# A minibinder against an Algoriphagus aquaeductus dioxygenase-like protein

The starting design was a helical binder of 90 residues, set against a dioxygenase-like protein from Algoriphagus aquaeductus, possibly one domain of it.

Target sequence: MDKREFLKKTLAGFGTIVSLPVLGGDAKISSNAGIPECDVSPKETRGPFPIKSPSDLMRANIVGDRQGIALLINLKIQSQSKSCQPLSGVDVDVWHCDAQGNYSQYGGNGLQQSDYRNTSFLRGRQRTNSKGEVSFISIFPGWYPGRAPHLHLDILQEGEIILSTQIAFPKKCTLEVYASRGYKGEEDTSNERDGIFRNSLEGNMADSVSGNLEDGYTLFKLIITG

Starting design: MIEISKELRKKAMQIIRDTIQSADHENESFVEIQEKVRRRAREELGEDIENNPQLAKSIRMAAVDVLQKYHDKGELTDPLMDELEEEYFS

The two are predicted to dock like this:
């Protein structure tokens, strides 16, 4: 099997192939759950630790000094209003907590006592290519009480946020990672019980997370803006 | 973990550079090009990777950064490649 055919089928959203002729504009997701649709990704809160000064953080490698299981983050950005065409030249900001659940740029308050105000680890910005793609080199996020494991994203066009969203992780990979050294065990809030994800999880879930503890993990997610 | 020799990391970086510069960026995705680098590295350096799994990890991470830099700058210069080699193989 040619990898290009597999990835194109996955990224191009096989859902539109099964557009049942009678429903046009009201077509539901096809019976093939693995085929992406062109539905706008869930709008989610930026949380209590939003990225600061992202124009200073233009880089693919966001690990900094943090230790953890390697995570490659591959994203593709498309626009529903542009007939699900890729969005070229937009900025994508990613941020997440470290293996212990702590965020850079913040600290010394009730939500995060560990003080990382003078750091910027696990935060970065990249600009999409002609196919709407960006990639980041990171570590697998930990979790903090009350939330399922997640990544934060902002998509910006011409300096304005056009979507803020979050990516959820499959339980299989979090079970493997959180049992390993350096992580603090199973999260206290499942994806299904998480207040942010519980009514939108299908749209938040990474399209794939593959790999293992030894080699690290690779994540892919298609993000659809309005 | 066995140290990655200077000769081996330069060969790894050359494989990354050649694969990315020759890729069909119009029709291949970032993920497809990353996988092409991974496949080419296994073909060229398979025994070295078997002897040092860290080599494969370094190649995977370097490829992501090199590919993004190629997109951003339109070219891969020797100083840039040297900088990325130090970052991912040292």
């Amino acid at each position: 099997m040619d990898k290009r055919e597999f990835l194109k089928k996955t990224l191009a959203g096989f859902g539109t192939i099964v557009s049942l002729p009678v429903l046009g504009g009201d077509a539901k997701i096809s019976s093939n759950a693995g085929i992406p649709e062109c539905d706008v990704s869930p709008k989610e809160t930026r949380g209590p630790f939003p990225i600061k000064s992202p124009s200073d953080l233009m880089r693919a490698n966001i690990v900094g000094d943090r230790q953890g299981i390697a995570l490659l983050i591959n994203l593709k950005i498309q626009s529903q209003s542009k007939s699900c065409q890729p969005l070229s030249g937009v900025d994508v900001d990613v941020w997440h907590c470290d293996a212990q659940g702590n965020y850079s740029q913040y600290g010394g308050n009730g939500l995060q006592q560990s003080d990382y105000r003078n750091t910027s680890f696990l935060r970065g910005r990249q600009r999409t290519n002609s196919k709407g793609e960006v990639s980041f080199i990171s570590i697998f996020p930990g979790w903090y009480p009350g939330r399922a494991p997640h990544l934060h994203l902002d998509i910006l066009q011409e300096g304005e946020i056009i979507l803020s969203t979050q990516i959820a992780f499959p339980k299989k990979c979090t079970l493997e990672v959180y049992a390993s050294r350096g992580y603090k065990g199973e999260e206290d809030t499942s994806n299904e019980r998480d207040g942010i994800f519980r009514n939108s999880l299908e749209g938040n879930m990474a399209d794939s997370v593959s790999g293992n503890l030894e080699d690290g993990y690779t994540l892919f997610k298609l993000i659809i803006t309005g | 973990m066995i140290e990655i020799s200077k000769e081996l990391r330069k060969k790894a970086m050359q494989i990354i550079r050649d694969t990315i510069q020759s890729a069909d960026h119009e029709n291949e995705s970032f993920v497809e090009i990353q996988e092409k680098v991974r496949r080419r590295a296994r073909e060229e350096l398979g025994e070295d990777i078997e002897n040092n799994p860290q080599l494969a990890k370094s190649i995977r991470m370097a490829a992501v950064d090199v590919l993004q830099k190629y997109h951003d700058k339109g070219e891969l210069t020797d100083p840039l490649m040297d900088e990325l080699e130090e970052e991912y193989f040292s």

The binder's second and third helices lay across the target's strands. From helix 2, Phe30 rested on the target's Asn129, Glu133 and Val134, while Gln34 hydrogen bonded to Asn74 and Ser135. From helix 3, Met61 and Val64 covered a patch formed by the target's Leu72, Ser135 and Ile137. In helix 4, Glu87 and Tyr88 reached the target's Asn61.

All structures and binding outcomes here were computed, not measured. Every mutation was made in the binder, on the running best.

## Glutamate 32 to threonine, glutamine 34 to arginine, arginine 39 to glutamine, glutamate 87 to aspartate

This design's predicted engagement with the target faded sharply, and no reliable pose emerged. Gln34 and Glu87 had supplied hydrogen bonds, whereas the other two positions had no stable contacts. The loss could not be assigned to one mutation.

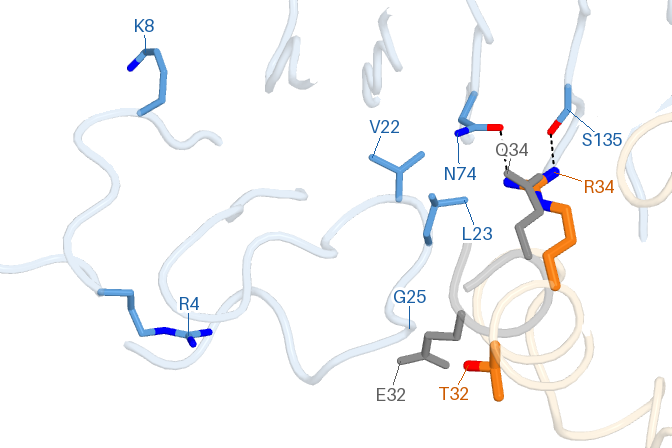
Glutamine 34 to arginine and glutamate 32 to threonine, with old side chains gray, new ones orange and target residues, including Asn74 and Ser135, blue. Each close-up shows one of several predicted models, with close polar atoms joined by dashes; some don't hold up in repeat predictions, and the text doesn't count them.

## Glutamine 34 to arginine

Alone, this mutation left the binder's modelled hold looser than the running best's. Arginine still bonded to the target's Asn74 and Ser135, but the pose moved, and the binder's Phe30, Val31 and Val64 each lost some packing. The longer side chain probably kept its bonds at its neighbours' expense.

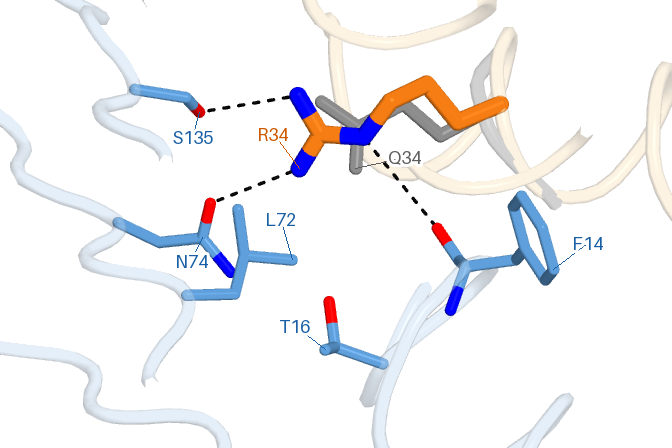
Glutamine 34 to arginine near the target's Asn74 and Ser135, with the old binder laid onto the new pose.

## Glutamate 35 to proline, lysine 36 to arginine, arginine 60 to valine, glutamate 87 to lysine

Introducing these mutations gave much looser predicted binding. Arg60 had lain against the target's Leu72 and bonded to Thr218 and the Asp215 backbone; valine only grazed Leu72. Lys87 lost the bond to the target's Asn61, and the pose shifted. Positions 35 and 36 made no lasting contact, though proline may have strained helix 2.

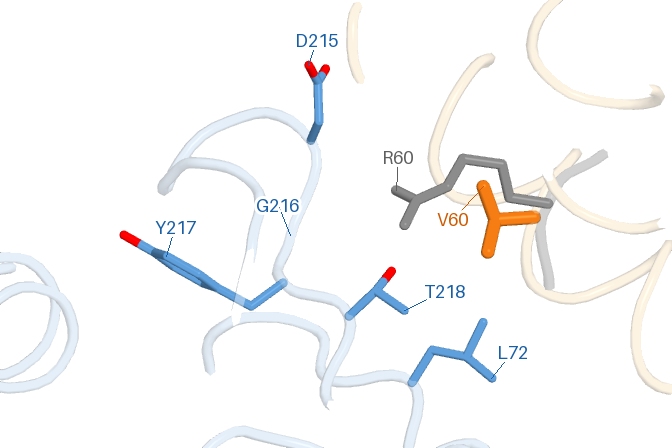
Arginine 60 to valine beside the target's Leu72, Asp215 and Thr218.

## Glutamate 35 to tyrosine, aspartate 65 to methionine, histidine 71 to glutamate, tyrosine 88 to histidine

With these mutations, the binder was predicted to hold the target far less firmly, and its placement was uncertain. His71 had bonded to the target's Asn129 backbone, and Tyr88 had bonded to Asn61 and leaned on Ile137. Replacing both may have removed two supports at once; positions 35 and 65 had contributed little contact.

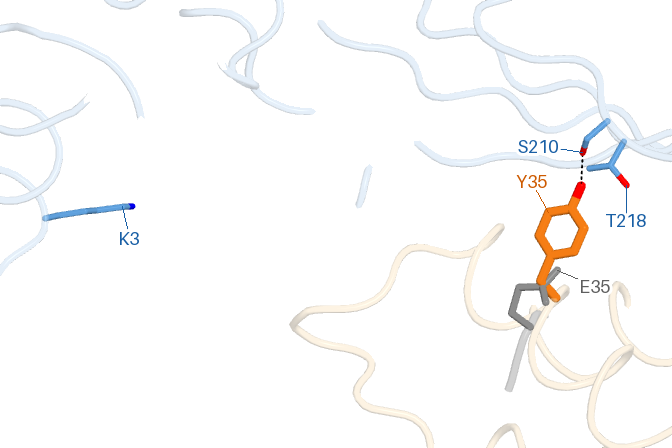
Glutamate 35 to tyrosine, with the target's Lys3, Ser210 and Thr218.

## Histidine 25 to tryptophan, phenylalanine 30 to arginine, aspartate 65 to tyrosine, glutamine 68 to histidine

Computed engagement fell steeply, again without a dependable pose. The mutations replaced Phe30's ring and Gln68, which had bonded to the target's Gln126, and put bulky aromatics at two lightly touching positions. Crowding was plausible, but no single cause was isolated.

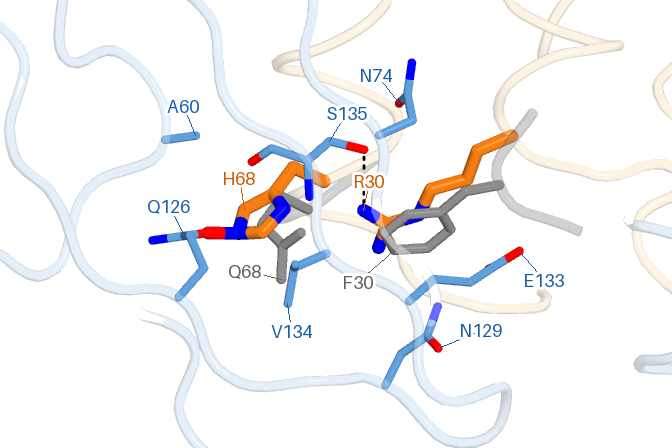
Phenylalanine 30 to arginine and glutamine 68 to histidine, near the target's Gln126, Asn129 and Glu133.

## Asparagine 27 to serine, phenylalanine 30 to tyrosine, glutamate 32 to aspartate, aspartate 65 to asparagine

These mutations loosened the modelled hold. Tyr30 kept all of phenylalanine's contacts, position 32 stayed clear of the target, and positions 27 and 65 lost only glancing touches. The contacts did not explain the decline.

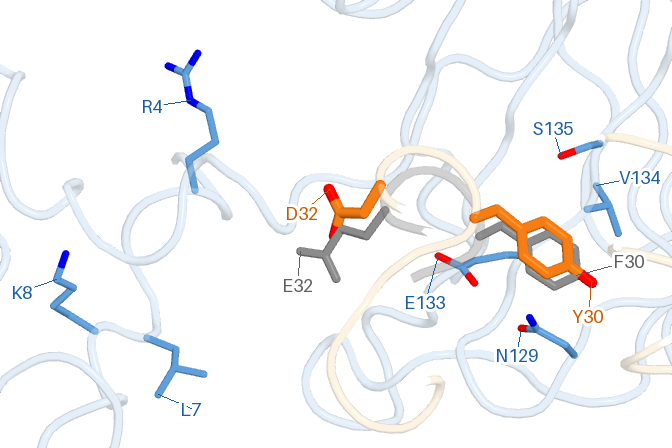
Phenylalanine 30 to tyrosine and glutamate 32 to aspartate, with target residues including Asn129, Glu133 and Val134.

## Methionine 61 to isoleucine

This mutation gave essentially steady predicted binding. Both side chains rested on the target's Ile137, suggesting that either hydrophobic shape suited it. The starting design remained the running best.

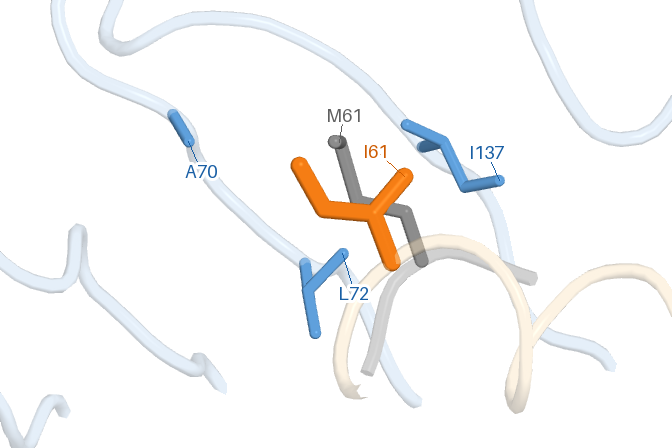
Methionine 61 to isoleucine beside the target's Ala70, Leu72 and Ile137.

## Histidine 25 to isoleucine, glutamate 35 to methionine, valine 64 to leucine, histidine 71 to phenylalanine

The binder was expected to hold the target less firmly with this set. Leu64 covered the same patch as valine, while Phe71 still touched the target's Asn129 but could not hydrogen bond to it. Ile25 and Met35 made no steady contact. The pose shifted, costing the binder's Phe30 some packing and Gln34 its bond to the target's Asn74, perhaps because leucine needed more room.

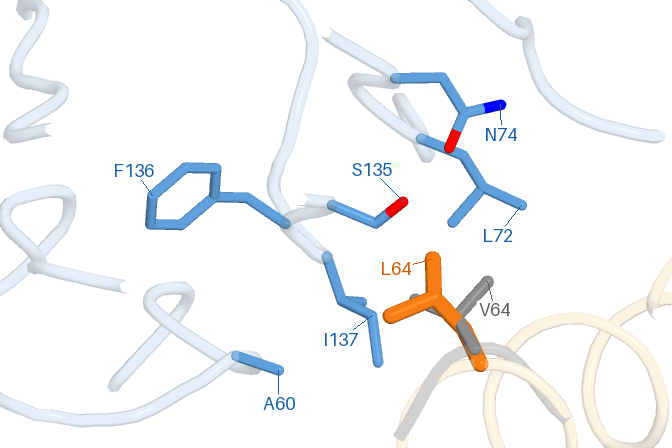
Valine 64 to leucine among the target's Leu72, Ser135 and Ile137.

## Asparagine 27 to aspartate, glutamate 32 to tyrosine, glutamate 35 to lysine, arginine 60 to asparagine

Predicted engagement stayed about level. Asn60 lost arginine's hydrogen bonds and merely brushed the target's Leu72 and Asp215, but the binder's Arg38 picked up Thr218, possibly compensating. The other mutated positions remained peripheral. Arg60 thus appeared replaceable in this setting, though the design was not kept.

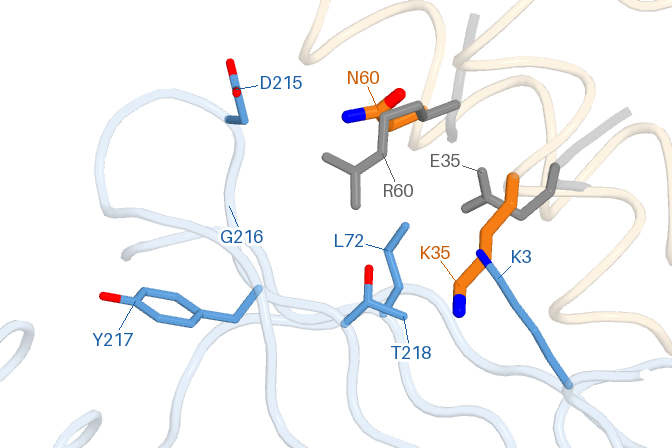
Arginine 60 to asparagine and glutamate 35 to lysine, with target residues including Leu72, Asp215 and Thr218.

## Lysine 57 to leucine

This mutation left the modelled hold tighter and was carried forward. Lysine had bonded to the backbone of the target's Glu214; leucine instead settled against Ala70. The binder's Pro53 and Asp65 also gained packing, on the target's Glu214 and Ile137 respectively. A nonpolar side chain probably suited this edge of the hydrophobic patch better than a flexible, charged one.

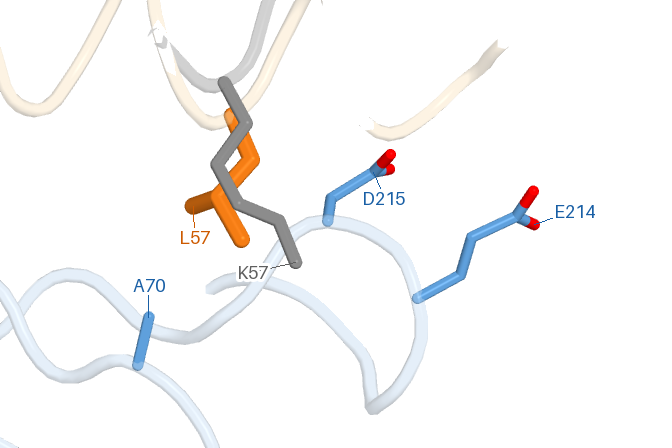
Lysine 57 to leucine near the target's Ala70, Glu214 and Asp215.

## Glutamate 26 to glycine

Introducing glycine here left predicted binding about the same. This loop position's backbone bond to the target's Lys131 dwindled to a faint touch, so it apparently mattered little. Glu26 was retained.

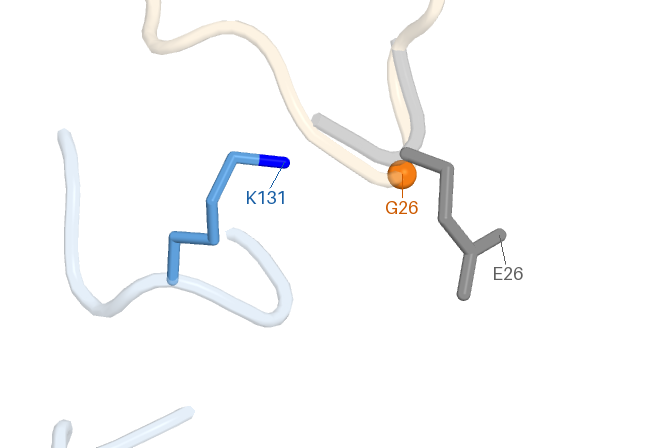
Glutamate 26 to glycine beside the target's Lys131.

## Phenylalanine 30 to asparagine

With Asn30, the binder was predicted to hold the target more firmly, and this became the running best. Asparagine gave up the ring's packing on the target's Asn129 and Val134, kept the packing and backbone bond with Glu133, and added a hydrogen bond to Ser135. The binder's His71 gained a bond to Asn129, while Gln68 lost its bond to Gln126. A small amide seemed to match this largely polar surface better than a ring.

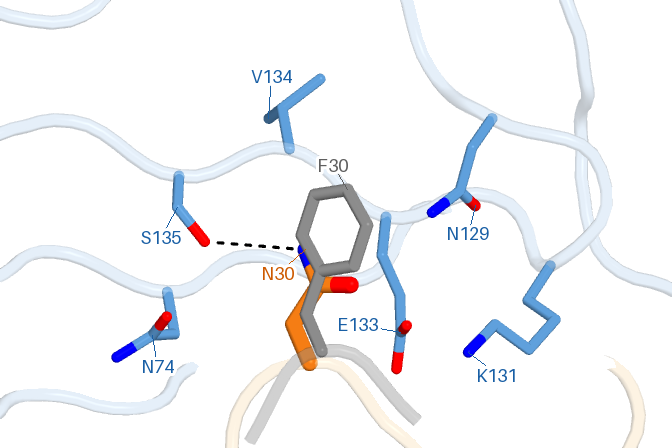
Phenylalanine 30 to asparagine among the target's Asn129, Glu133, Val134 and Ser135.

## Glutamate 28 to leucine, methionine 61 to isoleucine, glutamine 68 to valine, histidine 71 to glutamine

Computed engagement intensified, and all four mutations were carried forward. Gln68 had by then touched the target's Gln126 and bonded to the Arg127 backbone; valine sat against Ala60 instead, a nonpolar pairing. Gln71 preserved the bond to the target's Asn129, Ile61 stayed on Ile137, and Leu28 lost a backbone bond to Lys131.

As the pose shifted, the binder's Val31 reached the target's Phe220, while Leu57 left Ala70 and Gln34 released Ser135. Credit belonged to the set, although Ile61 alone had earlier changed little.

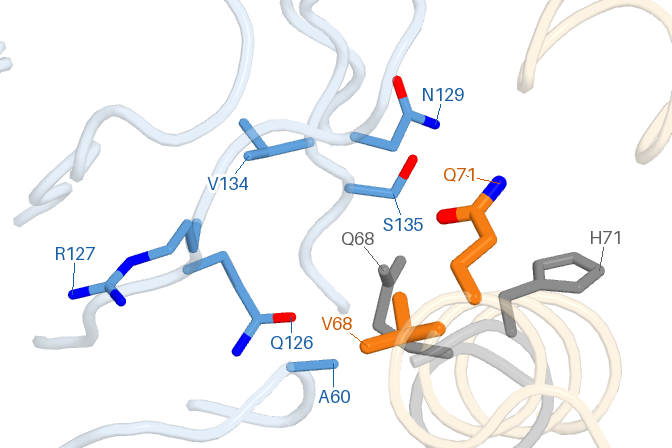
Glutamine 68 to valine and histidine 71 to glutamine, near the target's Ala60, Gln126 and Asn129.

## Leucine 28 to glutamate

This reversion left the modelled hold roughly as it was. Backbone bonds from the binder's Glu28 and His25 to the target's Lys131 returned, while Gln71 lost packing on Asn129 in a shifted pose. Leu28 stayed, but had probably not driven the preceding gain.

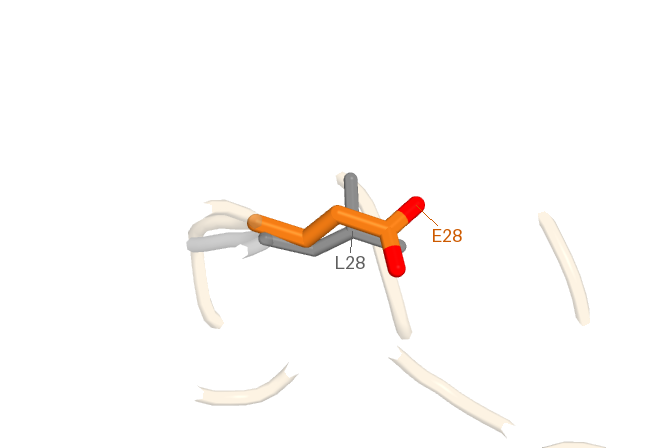
Leucine 28 to glutamate, with no target residue close enough to be drawn.

## Glutamate 87 to glutamine

This mutation also gave steady predicted binding and was not adopted. Glu87 now only skimmed the target's Asn61, as did glutamine, so the charge seemed unimportant despite a shift in pose.

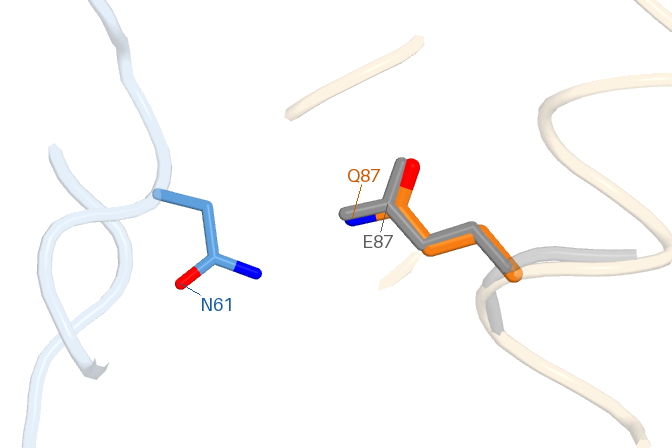
Glutamate 87 to glutamine beside the target's Asn61.

## The final design and what the target favored

The best design overall carried Leu28, Asn30, Leu57, Ile61, Val68 and Gln71. It was predicted to bind far better than the start, with a confidently modelled interface.

Final design: MIEISKELRKKAMQIIRDTIQSADHENLSNVEIQEKVRRRAREELGEDIENNPQLALSIRIAAVDVLVKYQDKGELTDPLMDELEEEYFS

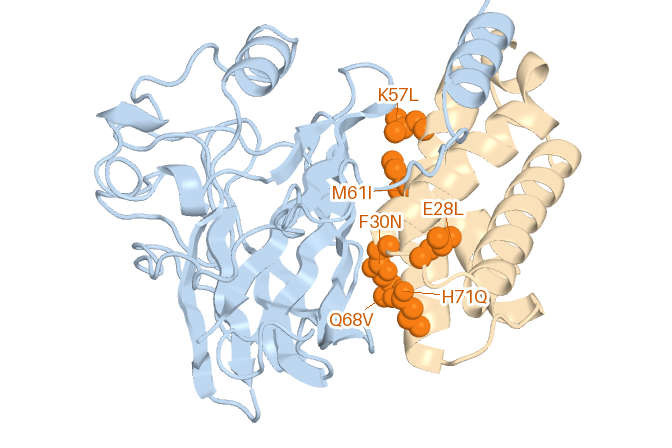
The final complex, with the target pale blue, the binder pale orange and side chains that differ from the start as orange spheres.

The predictions favored a compact hydrophobic centre: binder Val64 and isoleucine or methionine at 61 over the target's Leu72 and Ile137 patch, Val31 on Phe220, and Val68 on Ala60. Leucine beat lysine at 57, although its own contact did not persist.

Around that centre they favored modestly sized hydrogen-bonding side chains: Asn30 for the target's Glu133 and Ser135, Gln34 for Asn74, and glutamine or histidine at 71 for Asn129. The binder's Tyr88 bridged the target's Asn61 and Ile137, Arg60 bonded to Asp215 and Thr218, and Arg42 formed a salt bridge with Asp215. Loop bonds to the target's Lys131 and the charge at binder position 87 appeared dispensable.

The clearest thing to avoid was arginine at 34. Proline in helix 2, extra bulk at 64 or 65, and phenylalanine or glutamate at 71 were also suspect, but appeared only alongside other mutations in designs predicted to bind less well.